# Redesigning a minibinder against bacterial MsrB

The starting design is a 67-residue minibinder whose three helices lie against a loop-rich face of bacterial peptide methionine sulfoxide reductase MsrB, an enzyme that repairs oxidized methionine.

Target sequence: MTDTTKKIQKTEEEWQDQLTSEQYRVTRMKGTERPFSGEYYDNKEEGVYSCVACGTPLFASDSKYDSGTGWPSFWRPLDDANVETEEDGSLFMRRTEVHCAVCGAHQGHVFDDGPAPTGQRYCINSAALRFDPEAAARSSF

Starting binder sequence: YRERFPDRLWKNNPAIQTAGMSYEAEGSLEALERYEAHALRKYPEQADLYREAFGVIKEMVRERLAQ

The two are predicted to dock like this:
């Protein structure tokens, strides 16, 4: 069933053809990647993290930090308009879910225990992101 | 166990969040042991915190499985 509230609309079969099994599980089925295993949880390179499904830029390296968790953490999105939130619950706690505003791809969760200046911690699955180190160089040019 | 850790502490405790989300990722006690060991290697100065957090989650999981 196509989600008619998003700017990019595809069938789940089309998403499955585009995404790896793990990317699909995370972005379309709201799965959680294994801790300490994702490509970007300890990535310190400069660049932009974009939605793996649609390519919308979501986070930049300048807000990435080590939160003490096994997943990438950012203290703000690159552009507030490119992410949306929804309340959800886990087995253990209530949380605020974060997804791409353009295609609806699940990204992770945001918490209010982050560092200054925002106080926010976006805890994001690496499998939901694609990192582009050259995007930061082109932007600064 | 949550009764001893108010909601504010759970939210502001990356060790608890790591342990809880680890179970969501793989869903086994054996996996929790591996992720605990990894956390202890990566954050040795906070080892007691991670041991306690994974211990709480493992106990909650054992209780759920016994039902």
């Amino acid at each position: 069933m196509t989600d008619t509230t998003k700017k990019i609309q595809k069938t789940e079969e089309e998403w499955q053809d585009q995404l790896t099994s793990e990317q699909y599980r995370v972005t379309r089925m709201k799965g959680t990647e294994r801790p300490f295993s994702g490509e970007y949880y300890d990535n310190k390179e400069e660049g932009v993290y974009s939605c793996v499904a649609c390519g919308t830029p979501l986070f930049a390296s300048d807000s990435k930090y080590d939160s003490g968790t096994g997943w990438p953490s950012f203290w703000r999105p690159l552009d507030d308009a490119n992410v949306e939130t929804e309340e959800d619950g886990s087995l253990f706690m209530r949380r605020t879910e974060v997804h791409c505003a353009v295609c609806g791809a699940h990204q992770g969760h945001v918490f209010d225990d982050g560092p200054a200046p925002t106080g926010q911690r976006y805890c994001i699955n690496s499998a939901a992101l694609r990192f582009d180190p050259e995007a930061a160089a082109r932007s600064s040019f | 166990y949550r009764e001893r850790f108010p909601d504010r502490l759970w939210k502001n405790n990356p060790a608890i969040q790591t342990a809880g989300m680890s179970y969501e990722a793989e869903g086994s006690l054996e996996a929790l042991e591996r992720y605990e060991a990894h956390a202890l290697r990566k954050y040795p100065e906070q080892a007691d915190l991670y041991r306690e957090a994974f211990g709480v989650i493992k106990e909650m999981v054992r209780e759920r499985l016994a039902q």

Helix 1 runs through the middle of the site, placing the binder's Met21 against the target's Thr32, Trp71 and Cys123. Helix 2 covers the target's Arg34, Pro35 and Phe36, while helix 3 rests on its Leu91 and Phe92.

All structures and binding changes here are computed from predicted interfaces, not measured. Each mutant is built on the best design so far, the incumbent, and compared with it.

## 1. What does alanine 39 to histidine do?

It is predicted to boost binding greatly. In helix 2, the binder's Ala39 touches the target's Phe36. Histidine keeps that contact and adds a hydrogen bond to the backbone of the target's Gly68, so a ring offering both surface and polar atoms seems to use this space better than a methyl group.

The binder's Gln17 loses its hydrogen bond to the target's Arg121, but the mutant still becomes the incumbent.

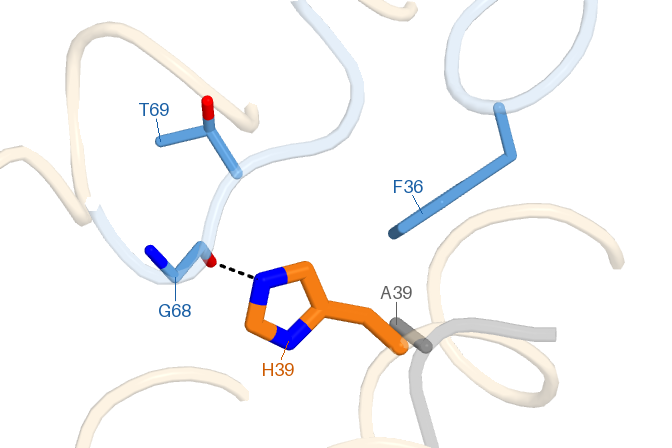
Alanine 39 to histidine beside the target's Phe36, Gly68 and Thr69, with the old side chain gray, the new one orange and target residues blue. Here and below, any dashes link polar atoms that lie close in one sampled model; the text follows the consensus of the predictions, so the two can differ.

## 2. How does proline 14 to isoleucine fare?

This mutant is predicted to bind worse. Either residue at this helix 1 position lies against the target's Thr69 and Arg121. Isoleucine, which has the backbone NH that proline lacks, also makes a backbone hydrogen bond to the target's Asp113.

However, the binder's Thr18 loses contact with the target's Trp71, which may outweigh the new bond. The incumbent stays.

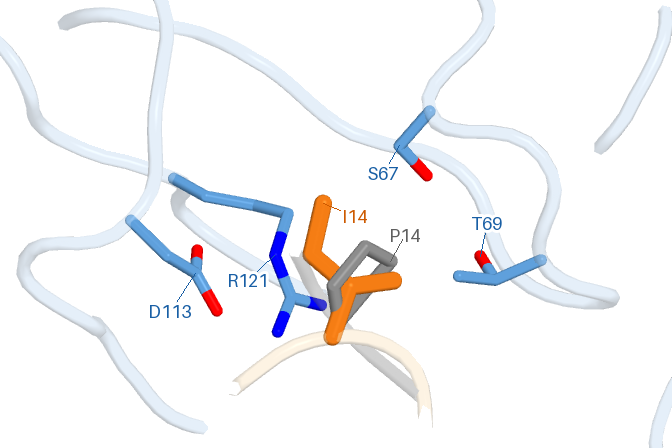
Proline 14 to isoleucine, with the target's Ser67, Thr69, Asp113 and Arg121.

## 3. What comes of tyrosine 35 to phenylalanine?

The result is a predicted gain. Both rings reach from helix 2 to the target's Arg34 and Pro35, and the tyrosine hydroxyl has no hydrogen bond to the target to give up. Removing it may spare the cost of partly burying a polar group.

Farther away, the binder's Tyr1 meets the target's Met93, and its Arg4 hydrogen-bonds to the backbone of the target's Phe92. Phe35 is carried forward.

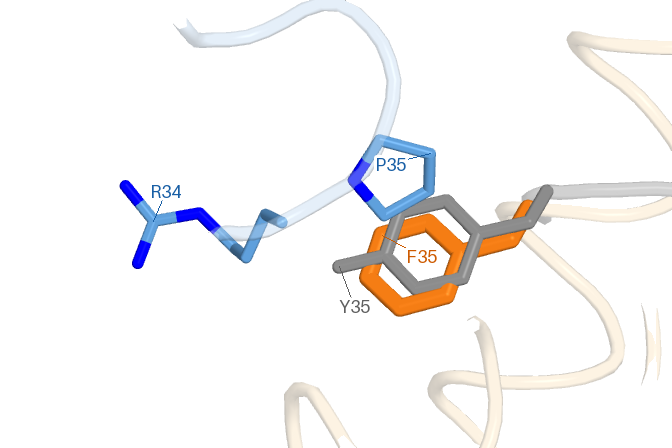
Tyrosine 35 to phenylalanine, with the target's Arg34 and Pro35.

## 4. What about glutamate 24 to aspartate, lysine 42 to arginine and arginine 64 to tyrosine?

Together they are predicted to diminish binding sharply. In helix 1, the shorter Asp24 retains the salt bridge to the target's Arg95. In helix 2, Arg42 trades lysine's contact with the target's Phe36 for a salt bridge to its Asp66. In helix 3, Tyr64 touches the target's Leu91, as arginine does.

The binder's Arg4 and Phe5 also let go of the target's Phe92 and Met93. Lost packing may matter more than the added charge pair, though no single replacement can be blamed. None is kept.

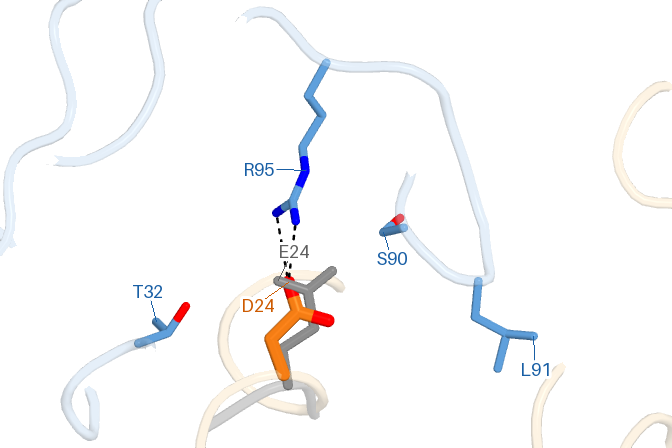
Glutamate 24 to aspartate, with the target's Thr32, Ser90, Leu91 and Arg95.

## 5. How do aspartate 7 to glycine, proline 14 to isoleucine and histidine 38 to glutamate combine?

The combination is predicted to stabilize the complex. Loop position 7 has no lasting target contact before or after, and helix 2's position 38 touches the target's Phe36 either way. Ile14 exchanges proline's contact with the target's Thr69 for packing against its Asp113 and Arg121, plus a backbone hydrogen bond to Asp113.

The binder's Asn13 now bonds to that aspartate too, while His39 gives up its bond to the target's Gly68 and gains contact with the target's Pro35. Since Ile14 alone was a predicted loss on an earlier incumbent, its value may depend on its company. All three replacements enter the incumbent, with the credit unassigned.

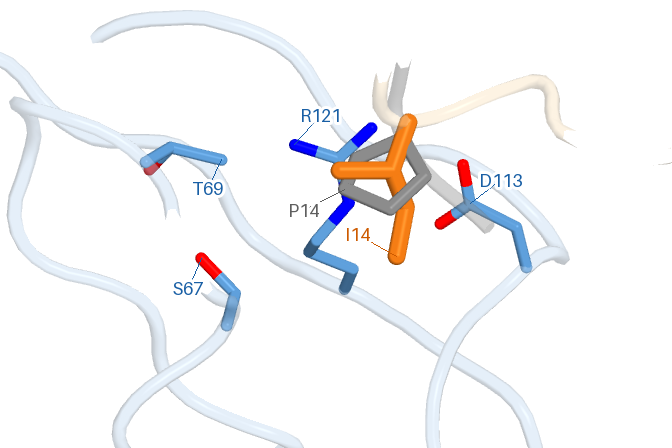
Proline 14 to isoleucine, shown with the target's Ser67, Thr69, Asp113 and Arg121.

## 6. What happens with alanine 25 to isoleucine?

A large predicted loss follows. Both side chains sit in helix 1 against the target's Thr32 and Arg34, so the extra bulk finds no new partner. Meanwhile, the binder's Met21 loses the target's Trp71. A branched residue may wedge the helix away from a surface that alanine fits closely, and Ala25 stays.

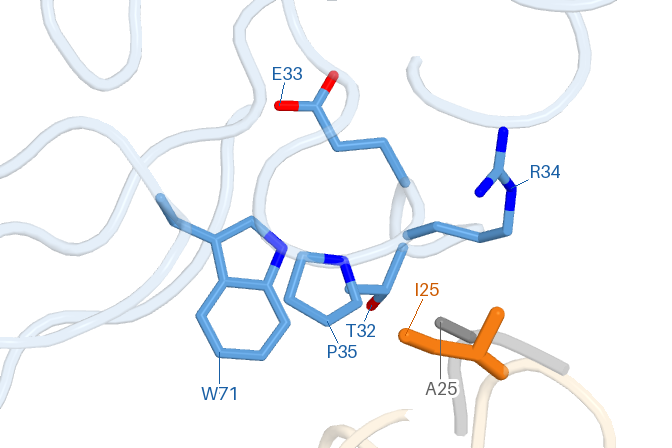
Alanine 25 to isoleucine, with the target's Thr32, Glu33, Arg34, Pro35 and Trp71.

## 7. Where does glutamine 17 to asparagine lead?

It is predicted to diminish binding. From helix 1, glutamine spans the target's Met93 and Phe111, whereas asparagine, one carbon shorter, reaches only Phe111.

The binder's Thr18 and Met21 also lose the target's Trp71 and Cys123, respectively. Glutamine's length appears to help seat this stretch of helix, and the incumbent keeps it.

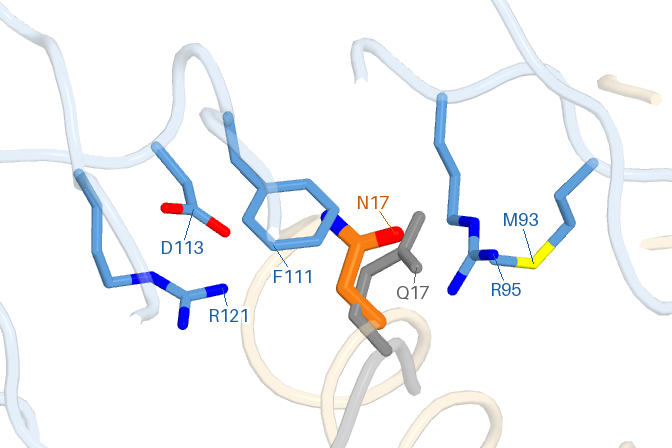
Glutamine 17 to asparagine, with the target's Met93, Arg95, Phe111, Asp113 and Arg121.

## 8. What do methionine 21 to glutamate, isoleucine 57 to alanine and arginine 64 to tyrosine do together?

The mutant is predicted to bind far worse. Glu21 keeps methionine's contacts with the target's Trp71 and Phe111 but loses its Cys123. It forms a salt bridge with the target's Arg95, while the binder's Glu24 loses its own, so the pairing merely changes hands.

In helix 3, Ala57 still touches the target's Phe92, with a smaller side chain, and Tyr64 stays on the target's Leu91. A charge among aromatic rings and thinner packing are both plausible costs, which this mutant cannot separate. It is discarded.

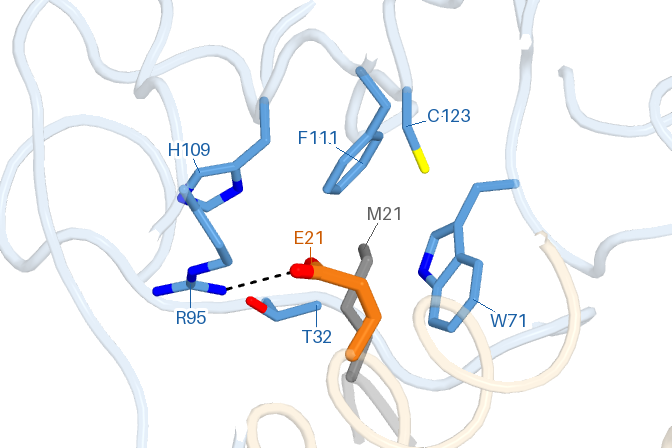
Methionine 21 to glutamate, with the target's Thr32, Trp71, Arg95, His109, Phe111 and Cys123.

## 9. What is the effect of serine 22 to valine?

It is predicted to destabilize the complex severely. Both residues only graze the target's Pro35 and Trp71 from helix 1, so their own contacts do not explain the result.

Nearby, the binder's Thr18 slips from the target's Trp71 to its Thr69, and the binder's Ala25 leaves the target's Arg34. Valine's branching may disturb how the helix sits. Ser22 remains.

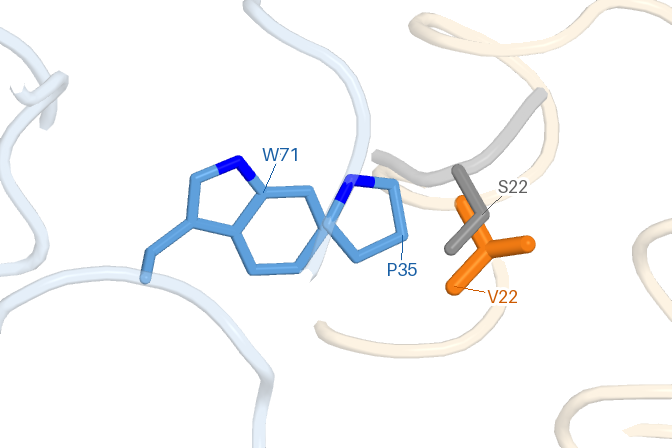
Serine 22 to valine, with the target's Pro35 and Trp71.

## 10. How about isoleucine 16 to phenylalanine?

Here the model predicts a loss. The ring leans from helix 1 on the target's Met93, just as isoleucine does, and gains no other partner. The binder's Ile14 loses its backbone bond to the target's Asp113, perhaps because the larger neighbor shifts the start of the helix. The incumbent is unchanged.

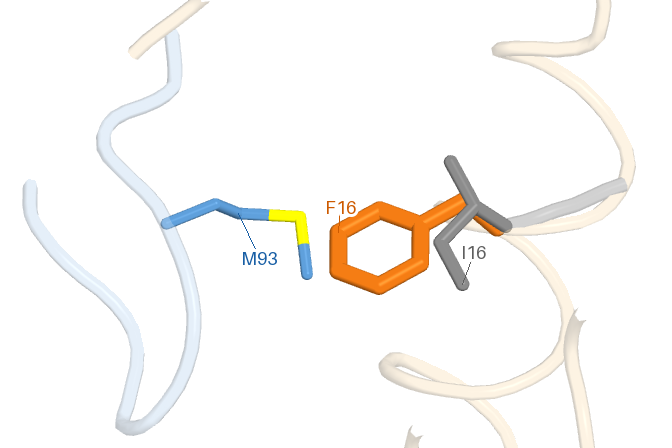
Isoleucine 16 to phenylalanine, with the target's Met93.

## 11. What follows from asparagine 13 to histidine, phenylalanine 35 to glutamine and glutamate 38 to alanine?

These replacements are predicted to diminish binding greatly. In helix 1, His13 makes no stable target contact, whereas asparagine bonds to the target's Asp113. The backbone bond from the binder's Ile14 to that aspartate also goes. In helix 2, Gln35 keeps the target's Pro35 but loses its Arg34, and Ala38 still touches its Phe36.

Separate parts of the interface appear to loosen at once, leaving each replacement's share uncertain. All are dropped.

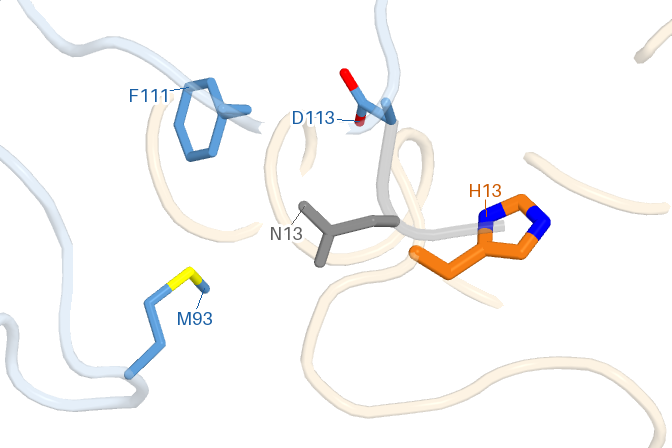
Asparagine 13 to histidine, with the target's Met93, Phe111 and Asp113.

## 12. What does tyrosine 23 to leucine change?

The mutant is predicted to bind worse. Tyrosine extends from helix 1 across the target's Leu91 and Phe92, while leucine holds only Phe92. Although the binder's Glu24 gains a hydrogen bond to the target's Thr32, this greasy patch seems better served by a broad ring. Tyr23 is retained.

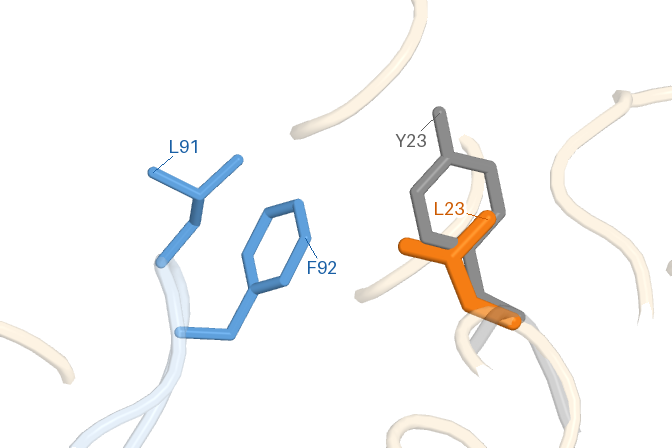
Tyrosine 23 to leucine, with the target's Leu91 and Phe92.

## 13. How does methionine 21 to glutamate fare by itself?

Alone, it is predicted to destabilize the complex, though less than in mutant 8. Glu21 again touches the target's Trp71 and Phe111 and loses its Cys123, this time without forming a salt bridge. The binder's Asn13 and Ile14 also lose their bonds to the target's Asp113.

With or without a charge partner, a carboxylate seems a poor match for this pocket, as might be expected of an enzyme that handles methionine side chains. The incumbent keeps Met21.

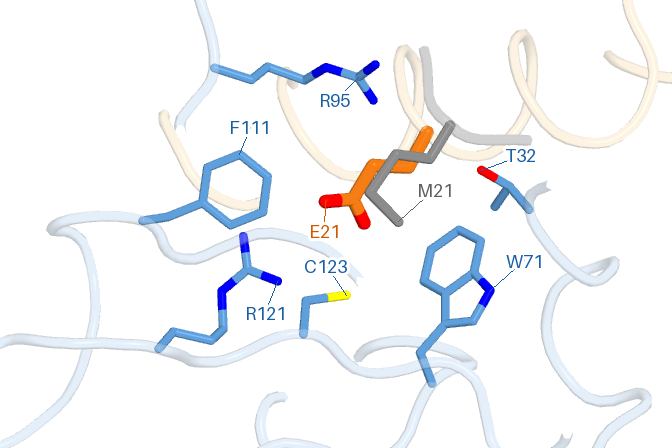
Methionine 21 to glutamate, with the target's Thr32, Trp71, Arg95, Phe111, Arg121 and Cys123.

## 14. What comes of tyrosine 43 to glutamine?

The answer is a predicted loss. From the loop after helix 2, tyrosine packs against the target's Phe36, Gly68 and Thr69, and hydrogen-bonds to its Asp66 and the Thr69 backbone. Glutamine retains only Gly68, bonding to its backbone.

An amide evidently supplies polarity without the ring's reach and coverage, so Tyr43 stays.

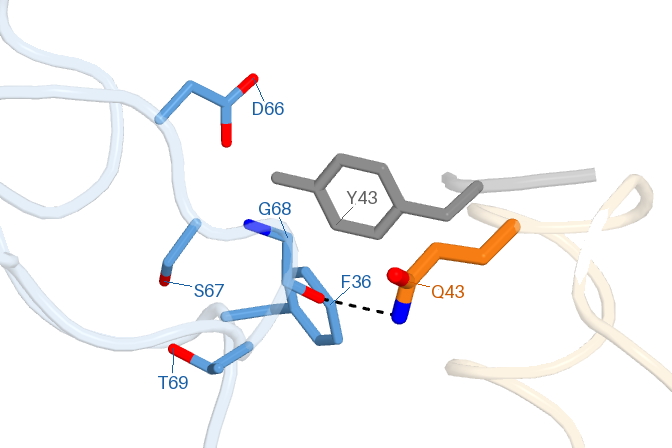
Tyrosine 43 to glutamine, with the target's Phe36, Asp66, Ser67, Gly68 and Thr69.

## 15. What about phenylalanine 5 to leucine, isoleucine 14 to tryptophan and threonine 18 to phenylalanine?

This mutant is predicted to bind far worse, and the model cannot place it reliably on the target. In the incumbent, loop residue Phe5 touches the target's Met93. In helix 1, Ile14 meets the target's Asp113 and Arg121, and Thr18 its Trp71.

Two large rings a helical turn apart could crowd the interface, but without a trustworthy structure that is conjecture. The incumbent stands.

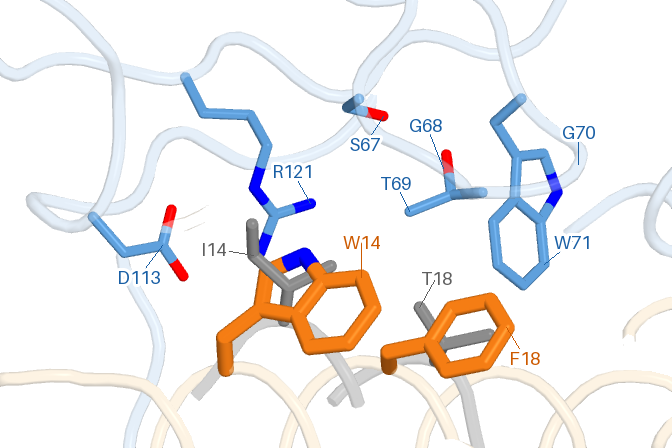
Isoleucine 14 to tryptophan and threonine 18 to phenylalanine, with the target's Ser67, Gly68, Thr69, Gly70, Trp71, Asp113 and Arg121.

## 16. What happens with glutamine 17 to phenylalanine?

It brings a large predicted loss. The ring preserves glutamine's contacts with the target's Met93 and Phe111. However, the binder's Met21 moves off the target's Phe111 and Cys123 toward its Thr32, Arg95 and His109.

Both asparagine and phenylalanine here cost Met21 its contact with the target's Cys123, suggesting that position 17 needs a long, slender side chain to keep its neighbor seated. Gln17 remains.

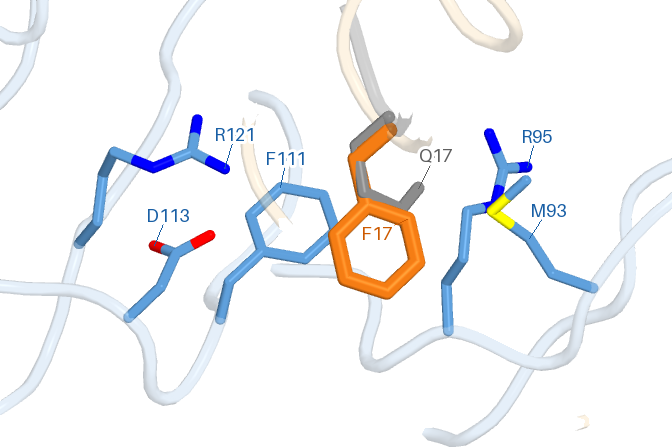
Glutamine 17 to phenylalanine, with the target's Met93, Arg95, Phe111, Asp113 and Arg121.

## 17. How do tyrosine 43 to phenylalanine, isoleucine 57 to methionine and methionine 60 to isoleucine combine?

They are predicted to diminish binding. Phe43 keeps the ring's packing against the target's Phe36, Gly68 and Thr69, but loses the hydrogen bonds to its Asp66 and Thr69. In helix 3, Met57 and Ile60 both stay on the target's Phe92.

The missing hydroxyl is a plausible cause, since this one, unlike that of the original Tyr35, has partners on the target. The helix 3 replacements may contribute as well, and the incumbent holds.

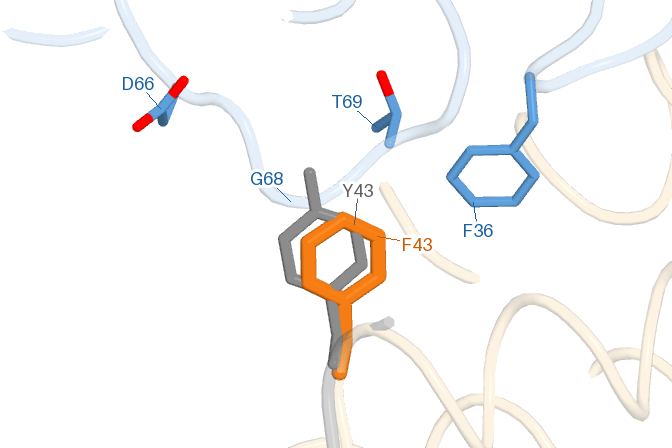
Tyrosine 43 to phenylalanine, with the target's Phe36, Asp66, Gly68 and Thr69.

## What does this target want from a binder?

The best design overall is mutant 5, which carries Gly7, Ile14, Phe35, Glu38 and His39. It is predicted to bind far better than the starting design, with a confidently modelled interface.

Final binder sequence: YRERFPGRLWKNNIAIQTAGMSYEAEGSLEALERFEAEHLRKYPEQADLYREAFGVIKEMVRERLAQ

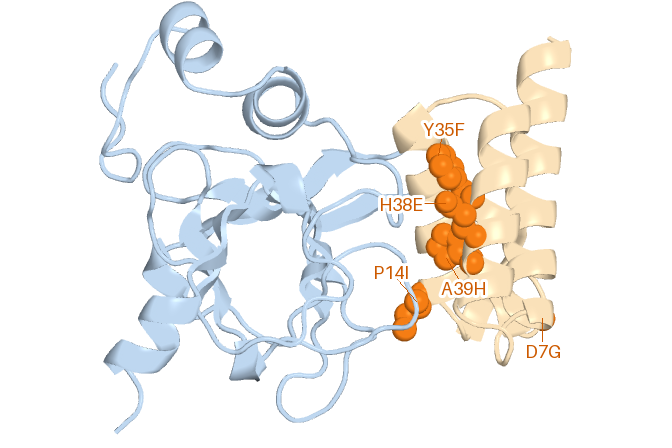
The whole final complex, with the target pale blue, the binder pale orange and side chains that differ from the start as orange spheres.

In helix 1, the predictions favor a flexible, uncharged Met21 against the target's Trp71, Phe111 and Cys123, flanked by a slender Gln17 and small residues at 22 and 25. The binder's Asn13 and the Ile14 backbone bond to the target's Asp113, although Ile14 is favored only in combination. The binder's Glu24 pairs with the target's Arg95.

On one side, the predictions favor rings: Phe35 over the target's Arg34 and Pro35, His39 against its Phe36, and Tyr43 bonding to its Asp66 and Thr69. On the other, the target's Leu91, Phe92 and Met93 take hydrophobic cover from the binder's Ile16, Tyr23 and helix 3.

The predictions disfavor a negative charge at binder position 21, branching at 22 or 25, phenylalanine at 16 or 17, and shorter side chains at 17, 23 or 43. A replacement that keeps its own contacts can still displace its neighbors, so it is best judged across the whole interface.